# Designing a minibinder against tRNA-guanine transglycosylase

An exposed backbone edge poses a chemical problem: its amides and carbonyls give up water only at a cost, so a binder must supply replacement hydrogen bonds while fitting the side chains alongside. This site on tRNA-guanine transglycosylase from Pseudomonadota combines such edges with nonpolar patches and charged residues.

Target sequence: MKFELDTTDGRARRGRLVFERGVVETPAFMPVGTYGTVKGMTPEEVEATGAQIILGNTFHLWLRPGQEIMKLHGDLHDFMQWKGPILTDSGGFQVFSLGDIRKITEQGVHFRNPINGDPIFLDPEKSMEIQYDLGSDIVMIFDECTPYPADWDYAKRSMEMSLRWAKRSRDRFDSLGNKKCAVRHYSG

Starting binder, 67 residues: MSILEAAAAGLPVELVARPSPDPDVVRVEFHIRLSPDRVLVISGLLTPAGDDSRAIPTLTDPEVRRR

The two are predicted to dock like this:
């Protein structure tokens, strides 16, 4: 990935991200692919709209069709018939949104598969592995979404755990030999 | 609200890229259009893989995502 700023823009908000799979002229809209498709559109129709990058749903794709079937197709680009860049989320928000039916530990999150009820576990390492198997060009780091309302002590512990999970995520991303890119949150 | 939640609800989500002091790191913003007059911005650091990405900076000032 290479970033090129458009210096002819007086507000310096235009630029491009150069990936092996294509160029993303920023600002860029990101249509969402649900269950491996952009709703109501063929891959040719998506390209015809000028879409440059697609947002993939890591949590849903992990549960259906799953990593095994995804790898039989190649990766998410093959499954969706989309050749351009893909950004995937970590899957964390969907899991944390389950509320009382999930259990958060230092290691990760225990919950039930909403499709079939099976016990399953998601952690920083698994999130990186799923996104790697999807072939995501931009990988989102796995962190904890602090429940609201939370007391100050809980919010502090949640933030500190998210820092440790961010490091575990980066370590796993590197150990997989992932050749793509990763995003983590920052405070400016 | 996450970028995926916003996109699933039909809200437009844009990726914006900006330079950083480190030429190997790109500042990214996810702009979620809430209304004609309001945009929620979620910020991150984009770092490529490779030999120079093995030195991905340690997160020193974490950002807690707003909802």
């Amino acid at each position: 990935m290479k970033f090129e700023l458009d210096t002819t823009d007086g507000r310096a908000r235009r630029g491009r991200l150069v990936f092996e799979r294509g160029v993303v002229e920023t600002p860029a809209f990101m249509p969402v692919g649900t269950y491996g498709t952009v709703k109501g559109m063929t891959p040719e129709e998506v390209e015809a709209t000028g879409a440059q990058i697609i947002l993939g749903n890591t949590f849903h794709l992990w549960l259906r069709p799953g990593q095994e079937i995804m790898k039989l197709h190649g990766d998410l680009h093959d499954f969706m018939q989309w050749k351009g860049p893909i950004l995937t989320d970590s899957g964390g928000f969907q899991v944390f949104s389950l509320g009382d039916i999930r259990k958060i530990t230092e290691q990760g999150v225990h919950f039930r598969n909403p499709i079939n009820g099976d016990p399953i576990f998601l952690d920083p390492e698994k999130s990186m592995e799923i996104q790697y198997d999807l072939g995501s060009d931009i990988v989102m780091i796995f962190d904890e979404c602090t429940p609201y309302p939370a007391d100050w002590d809980y919010a502090k512990r949640s933030m500190e755990m998210s820092l440790r999970w961010a490091k575990r995520s980066r370590d796993r991303f590197d150990s997989l030999g992932n050749k793509k890119c990763a995003v983590r949150h920052y405070s400016g | 609200m996450s970028i995926l939640e916003a996109a699933a609800a039909g809200l437009p989500v844009e990726l914006v890229a900006r330079p950083s002091p480190d030429p190997d790191v790109v500042r990214v913003e996810f702009h979620i259009r809430l209304s004609p007059d309001r945009v929620l911005v979620i910020s991150g650091l984009l770092t490529p893989a490779g030999d120079d990405s093995r030195a991905i900076p340690t997160l020193t000032d974490p950002e807690v995502r707003r909802r």

All structures and effects on binding here come from computational prediction, not measurement. Every mutation is in the binder, and each variant is compared with the reference, the best design up to that point.

## The strands and the loop after strand 3

With R27F and L45T, predicted affinity is about unchanged, and the starting design remains the reference. Binder Arg27 and Leu45 both lie against target Tyr186. Neither replacement does, although Thr45 keeps the backbone hydrogen bond to target Arg184. This side-chain packing on Tyr186 therefore seems dispensable.

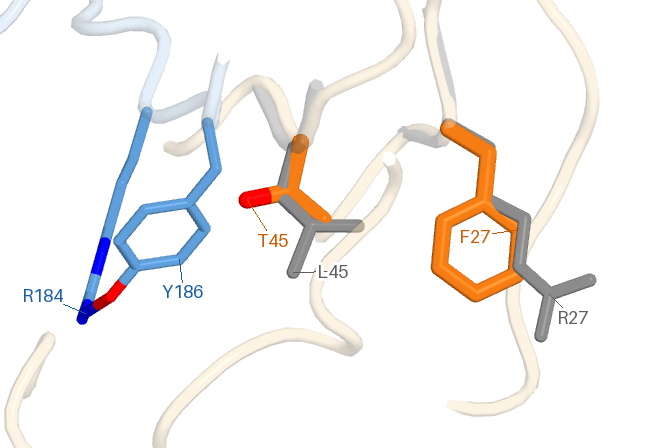
R27F and L45T near target Arg184 and Tyr186, with old side chains gray, new ones orange and target residues blue. Dashes in these pictures mark polar contacts in a single prediction; the text goes by what most predictions agree on, which may be fewer bonds.

V13F with L45D is strongly disfavored by the calculation and is dropped. In strand 1, Phe13 keeps the backbone bond to target Met30 and adds packing on Met30 and Leu55. In strand 3, Asp45 still touches target Tyr186 but loses the backbone bond to Arg184, and the pose shifts. The bulky ring or the new charge could be responsible; the pair does not separate them.

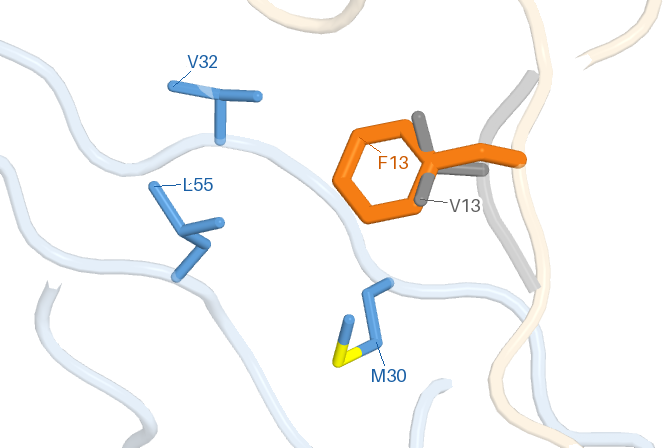
V13F with target Met30, Val32 and Leu55.

G50A with D52G makes computed binding go up, and this variant becomes the reference. Neither loop position had a steady target contact. Ala50 still has none, but Gly52 forms a backbone hydrogen bond with target Met1, perhaps because glycine allows a turn that other residues resist. The binder shifts, bringing its Arg54 onto target Tyr132 and Asp137 while giving up contacts with Val183, Arg184 and Tyr186. The gain belongs to the pair.

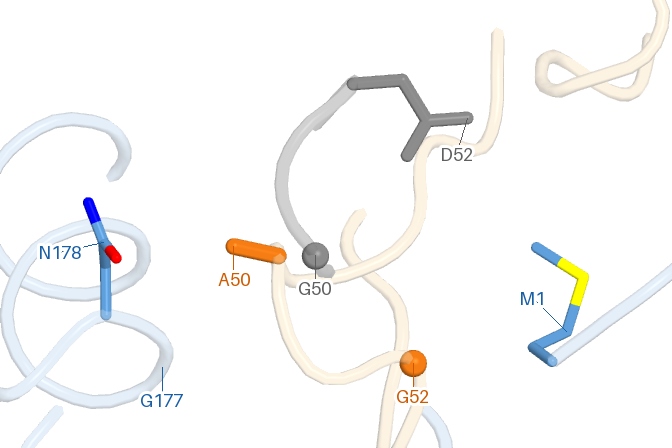
G50A and D52G with target Met1, Gly177 and Asn178.

## Strands 1 and 2 and the N-terminus

V26A with F30D underperforms badly in silico, so the reference stands. In strand 2, binder Val26 covers target Met1, Phe3 and Leu17, while binder Phe30 rests on target Met30 and Leu87. The variant cannot be placed on the target with confidence, leaving no new contacts to read. Shrinking one nonpolar side chain and charging the other plausibly undermines this greasy surface, or the binder's own fold.

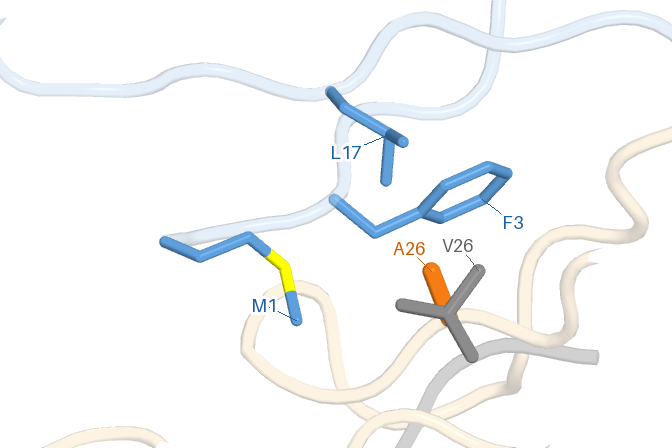
V26A, laid onto the reference pose, with target Met1, Phe3 and Leu17.

For M1W with R18K, predicted affinity is much lower, and neither mutation is kept. Binder residue 1 only grazes target Phe93, before and after. Arg18 brushes target Phe3 and Arg13, and Lys18 brushes only Phe3. The pose shifts, and binder Pro48 and Gly52 let go of target Met1, but the faint local contacts do not explain why.

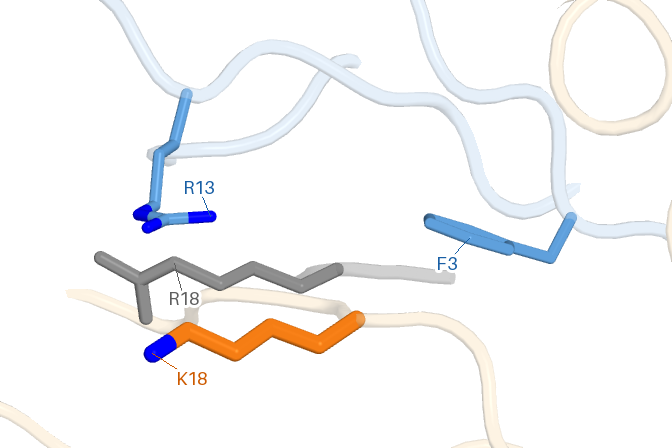
R18K with target Phe3 and Arg13.

R18S alone leaves computed binding about level, and the reference is unchanged. Serine skims the same target residues as arginine, Phe3 and Arg13. Position 18 evidently needs neither length nor charge, which casts suspicion on Trp1 in the previous variant without proving it responsible.

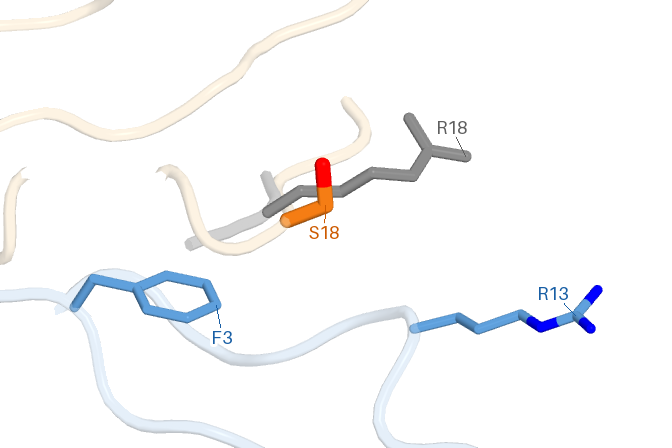
R18S with target Phe3 and Arg13.

A17K is predicted to destabilize the complex greatly and is discarded. Binder Ala17, in strand 1, sits against target Phe3, Leu17 and Thr26. Lysine loses Phe3, although it reaches target Gly15 and hydrogen-bonds to the backbone of Arg16. The binder shifts, and its Pro19 and Val26 lose nonpolar contacts. A long, charged chain probably cannot fit where a methyl group does, and the new hydrogen bond does not compensate.

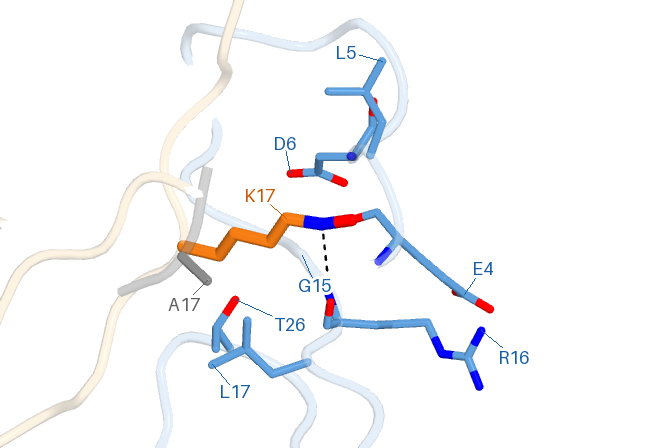
A17K with nearby target residues, including Gly15, Arg16, Leu17 and Thr26.

## Around strands 4 and 1

With A49M and A55P, computed binding goes down, and the reference holds. Binder Ala49 leans on target Phe173, whereas methionine merely brushes Gly177. In strand 4, Ala55 packs against target Met1 and pairs its backbone with Asp137 and Val139; proline loses these interactions. Having no amide hydrogen, proline is poorly suited to strand pairing, a likely cause, though the lost Phe173 contact may also count.

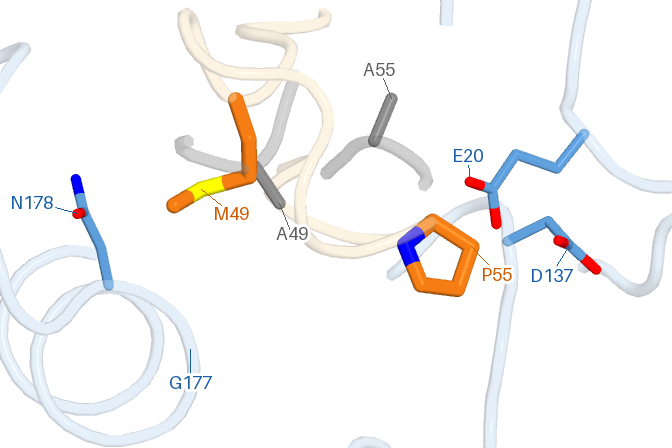
A55P and A49M, with the old binder laid onto the new pose, near target Glu20, Asp137, Gly177 and Asn178.

V13T with D51E also underperforms in silico and is not carried forward. Thr13 retains the backbone bond to target Met30 but swaps a methyl for a hydroxyl. In the loop, Asp51 rests on target Gly177, while the longer glutamate only skims Tyr132, Gly177 and Lys180. Binder Ala17 also loses its hydrogen bond to target Thr26. Added polarity or looser loop packing could explain the result.

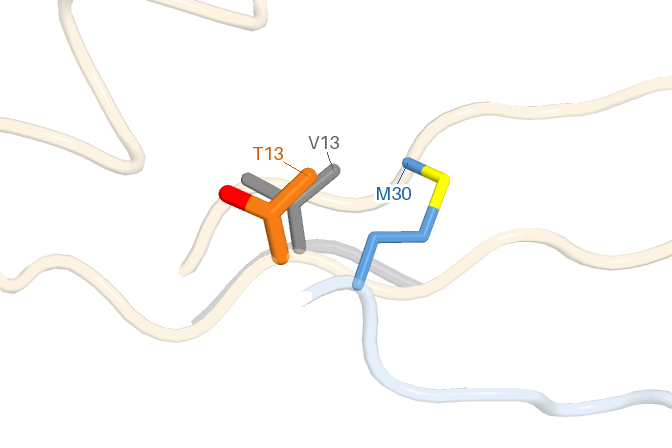
V13T with target Met30.

P57L is favored by the calculation and gives the new reference. Binder Pro57, in strand 4, only packs against target Met140. Leucine keeps that contact, adds target Ile138, and forms backbone hydrogen bonds with Val139 and Ile141. Restoring an amide hydrogen probably lets the strand pair further while the side chain covers more nonpolar surface, outweighing some packing lost by binder Leu4 and Val26.

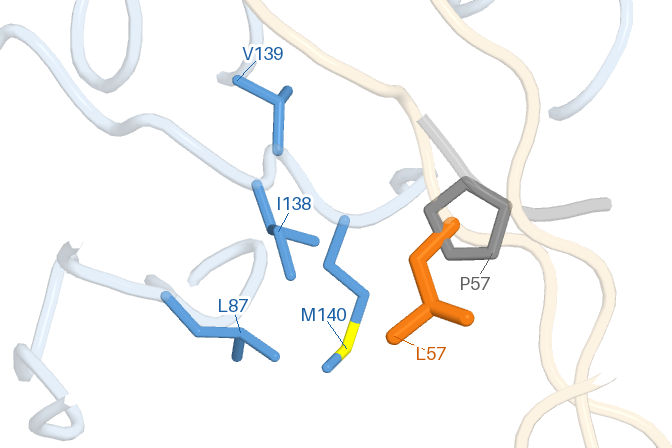
P57L with target Leu87, Ile138, Val139 and Met140.

## The helix and the paired edges

A7D with L15D sends computed binding far down, and both are dropped. Helix residue 7 touches target Val32 as either alanine or aspartate. In strand 1, Asp15 keeps its backbone bond to target Ala28 but loses leucine's packing on Met30, and binder Ala17 loses its bonds to target Gly15 and Thr26. Both carboxylates sit beside nonpolar groups, where shedding water is likely to be costly.

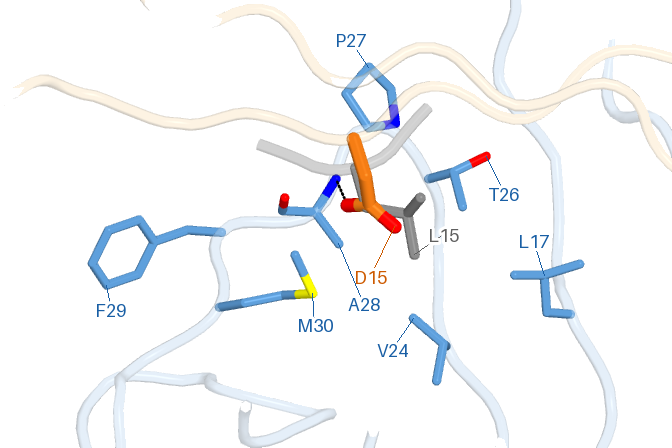
L15D with nearby target residues, including Leu17, Ala28 and Met30.

A8E with I56V outperforms the reference in silico and replaces it. In the helix, Ala8 hardly reaches target Val32; glutamate lies against Val32 and Thr34 and hydrogen-bonds to Thr34 and Asn57. This carboxylate thus has polar partners. In strand 4, Val56 keeps isoleucine's contacts with target Ile141 and Arg170 and trades Phe173 for Val139. The glutamate's bonds are an attractive explanation, but neither mutation is tested alone.

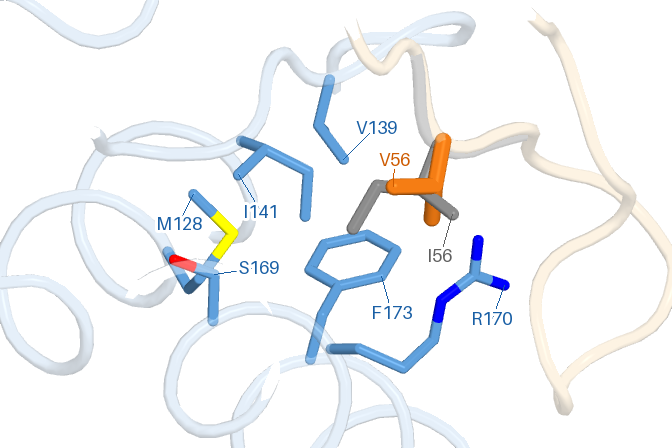
I56V with nearby target residues, including Val139, Ile141, Arg170 and Phe173.

T58R makes no real difference to predicted affinity and is not adopted. In strand 4, threonine grazes target Ile141, and arginine packs against it more fully but makes no salt bridge with the target. More contact need not mean a better design.

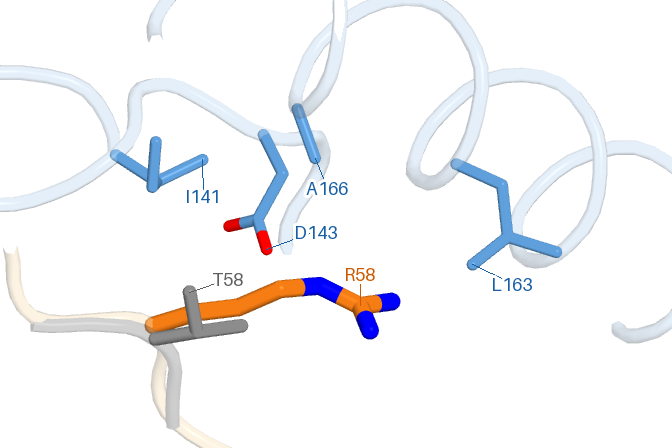
T58R with target Ile141, Asp143, Leu163 and Ala166.

L15N is strongly disfavored by the calculation, so leucine stays. Asparagine preserves both the backbone bond to target Ala28 and the contact with Met30, yet neighboring binder Ala17 loses its backbone bond to target Gly15. This single mutation suggests that position 15 needs a nonpolar side chain: even a neutral amide of similar size is a poor substitute, consistent with the aspartate variant.

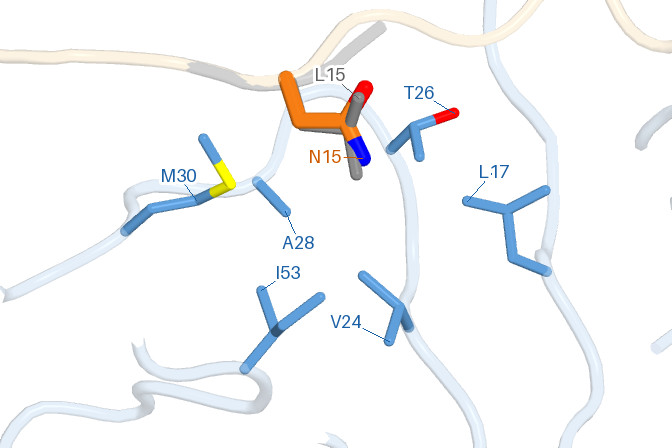
L15N with nearby target residues, including Leu17, Ala28 and Met30.

After S53D, computed binding is essentially the same, and the reference is retained. Binder Ser53, in the loop, touches target Glu20. Aspartate adds hydrogen bonds to the backbones of target Met1 and Glu20 but brings negative charge close to Glu20 and Asp137. Repulsion may cancel the benefit.

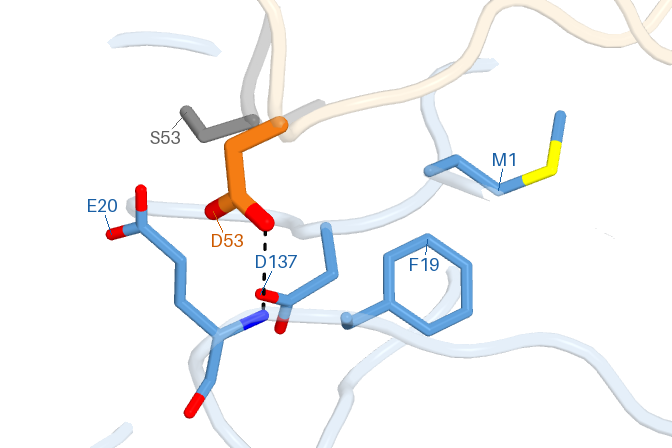
S53D with target Met1, Phe19, Glu20 and Asp137.

## What the target wants

The best design carries A8E, G50A, D52G, I56V and P57L. It far outperforms the start in silico, and its interface is predicted with confidence.

Final sequence: MSILEAAEAGLPVELVARPSPDPDVVRVEFHIRLSPDRVLVISGLLTPAADGSRAVLTLTDPEVRRR

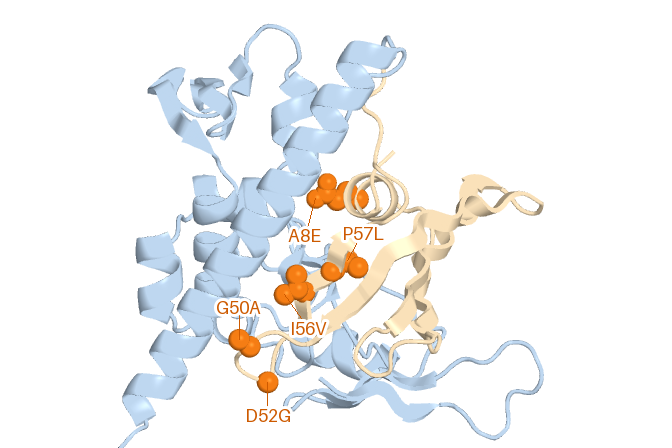
The final complex, with the target pale blue, the binder pale orange and side chains that differ from the start as orange spheres.

The predictions favor a binder that pairs its backbone along two target edges: binder residues 13, 15 and 17 with target Met30, Ala28 and Gly15, and binder residues 55 and 57 with target Asp137, Val139 and Ile141. The clearest side-chain preferences are nonpolar leucines at 15 and 57 and a small alanine at 17. On evidence from paired mutations, they also favor keeping Val13, Val26, Phe30 and Ala55, a loop with Ala50 and Gly52, and Val56 together with a Glu8 that reaches target Thr34 and Asn57.

Binder positions 18, 27, 53 and 58 tolerate the changes tried, as does 45 with threonine, but none brings a predicted gain. The calculations argue against proline in the paired stretch of strand 4, a long charged chain at 17, and polar or charged groups in place of the side chains that cover the target's nonpolar patches.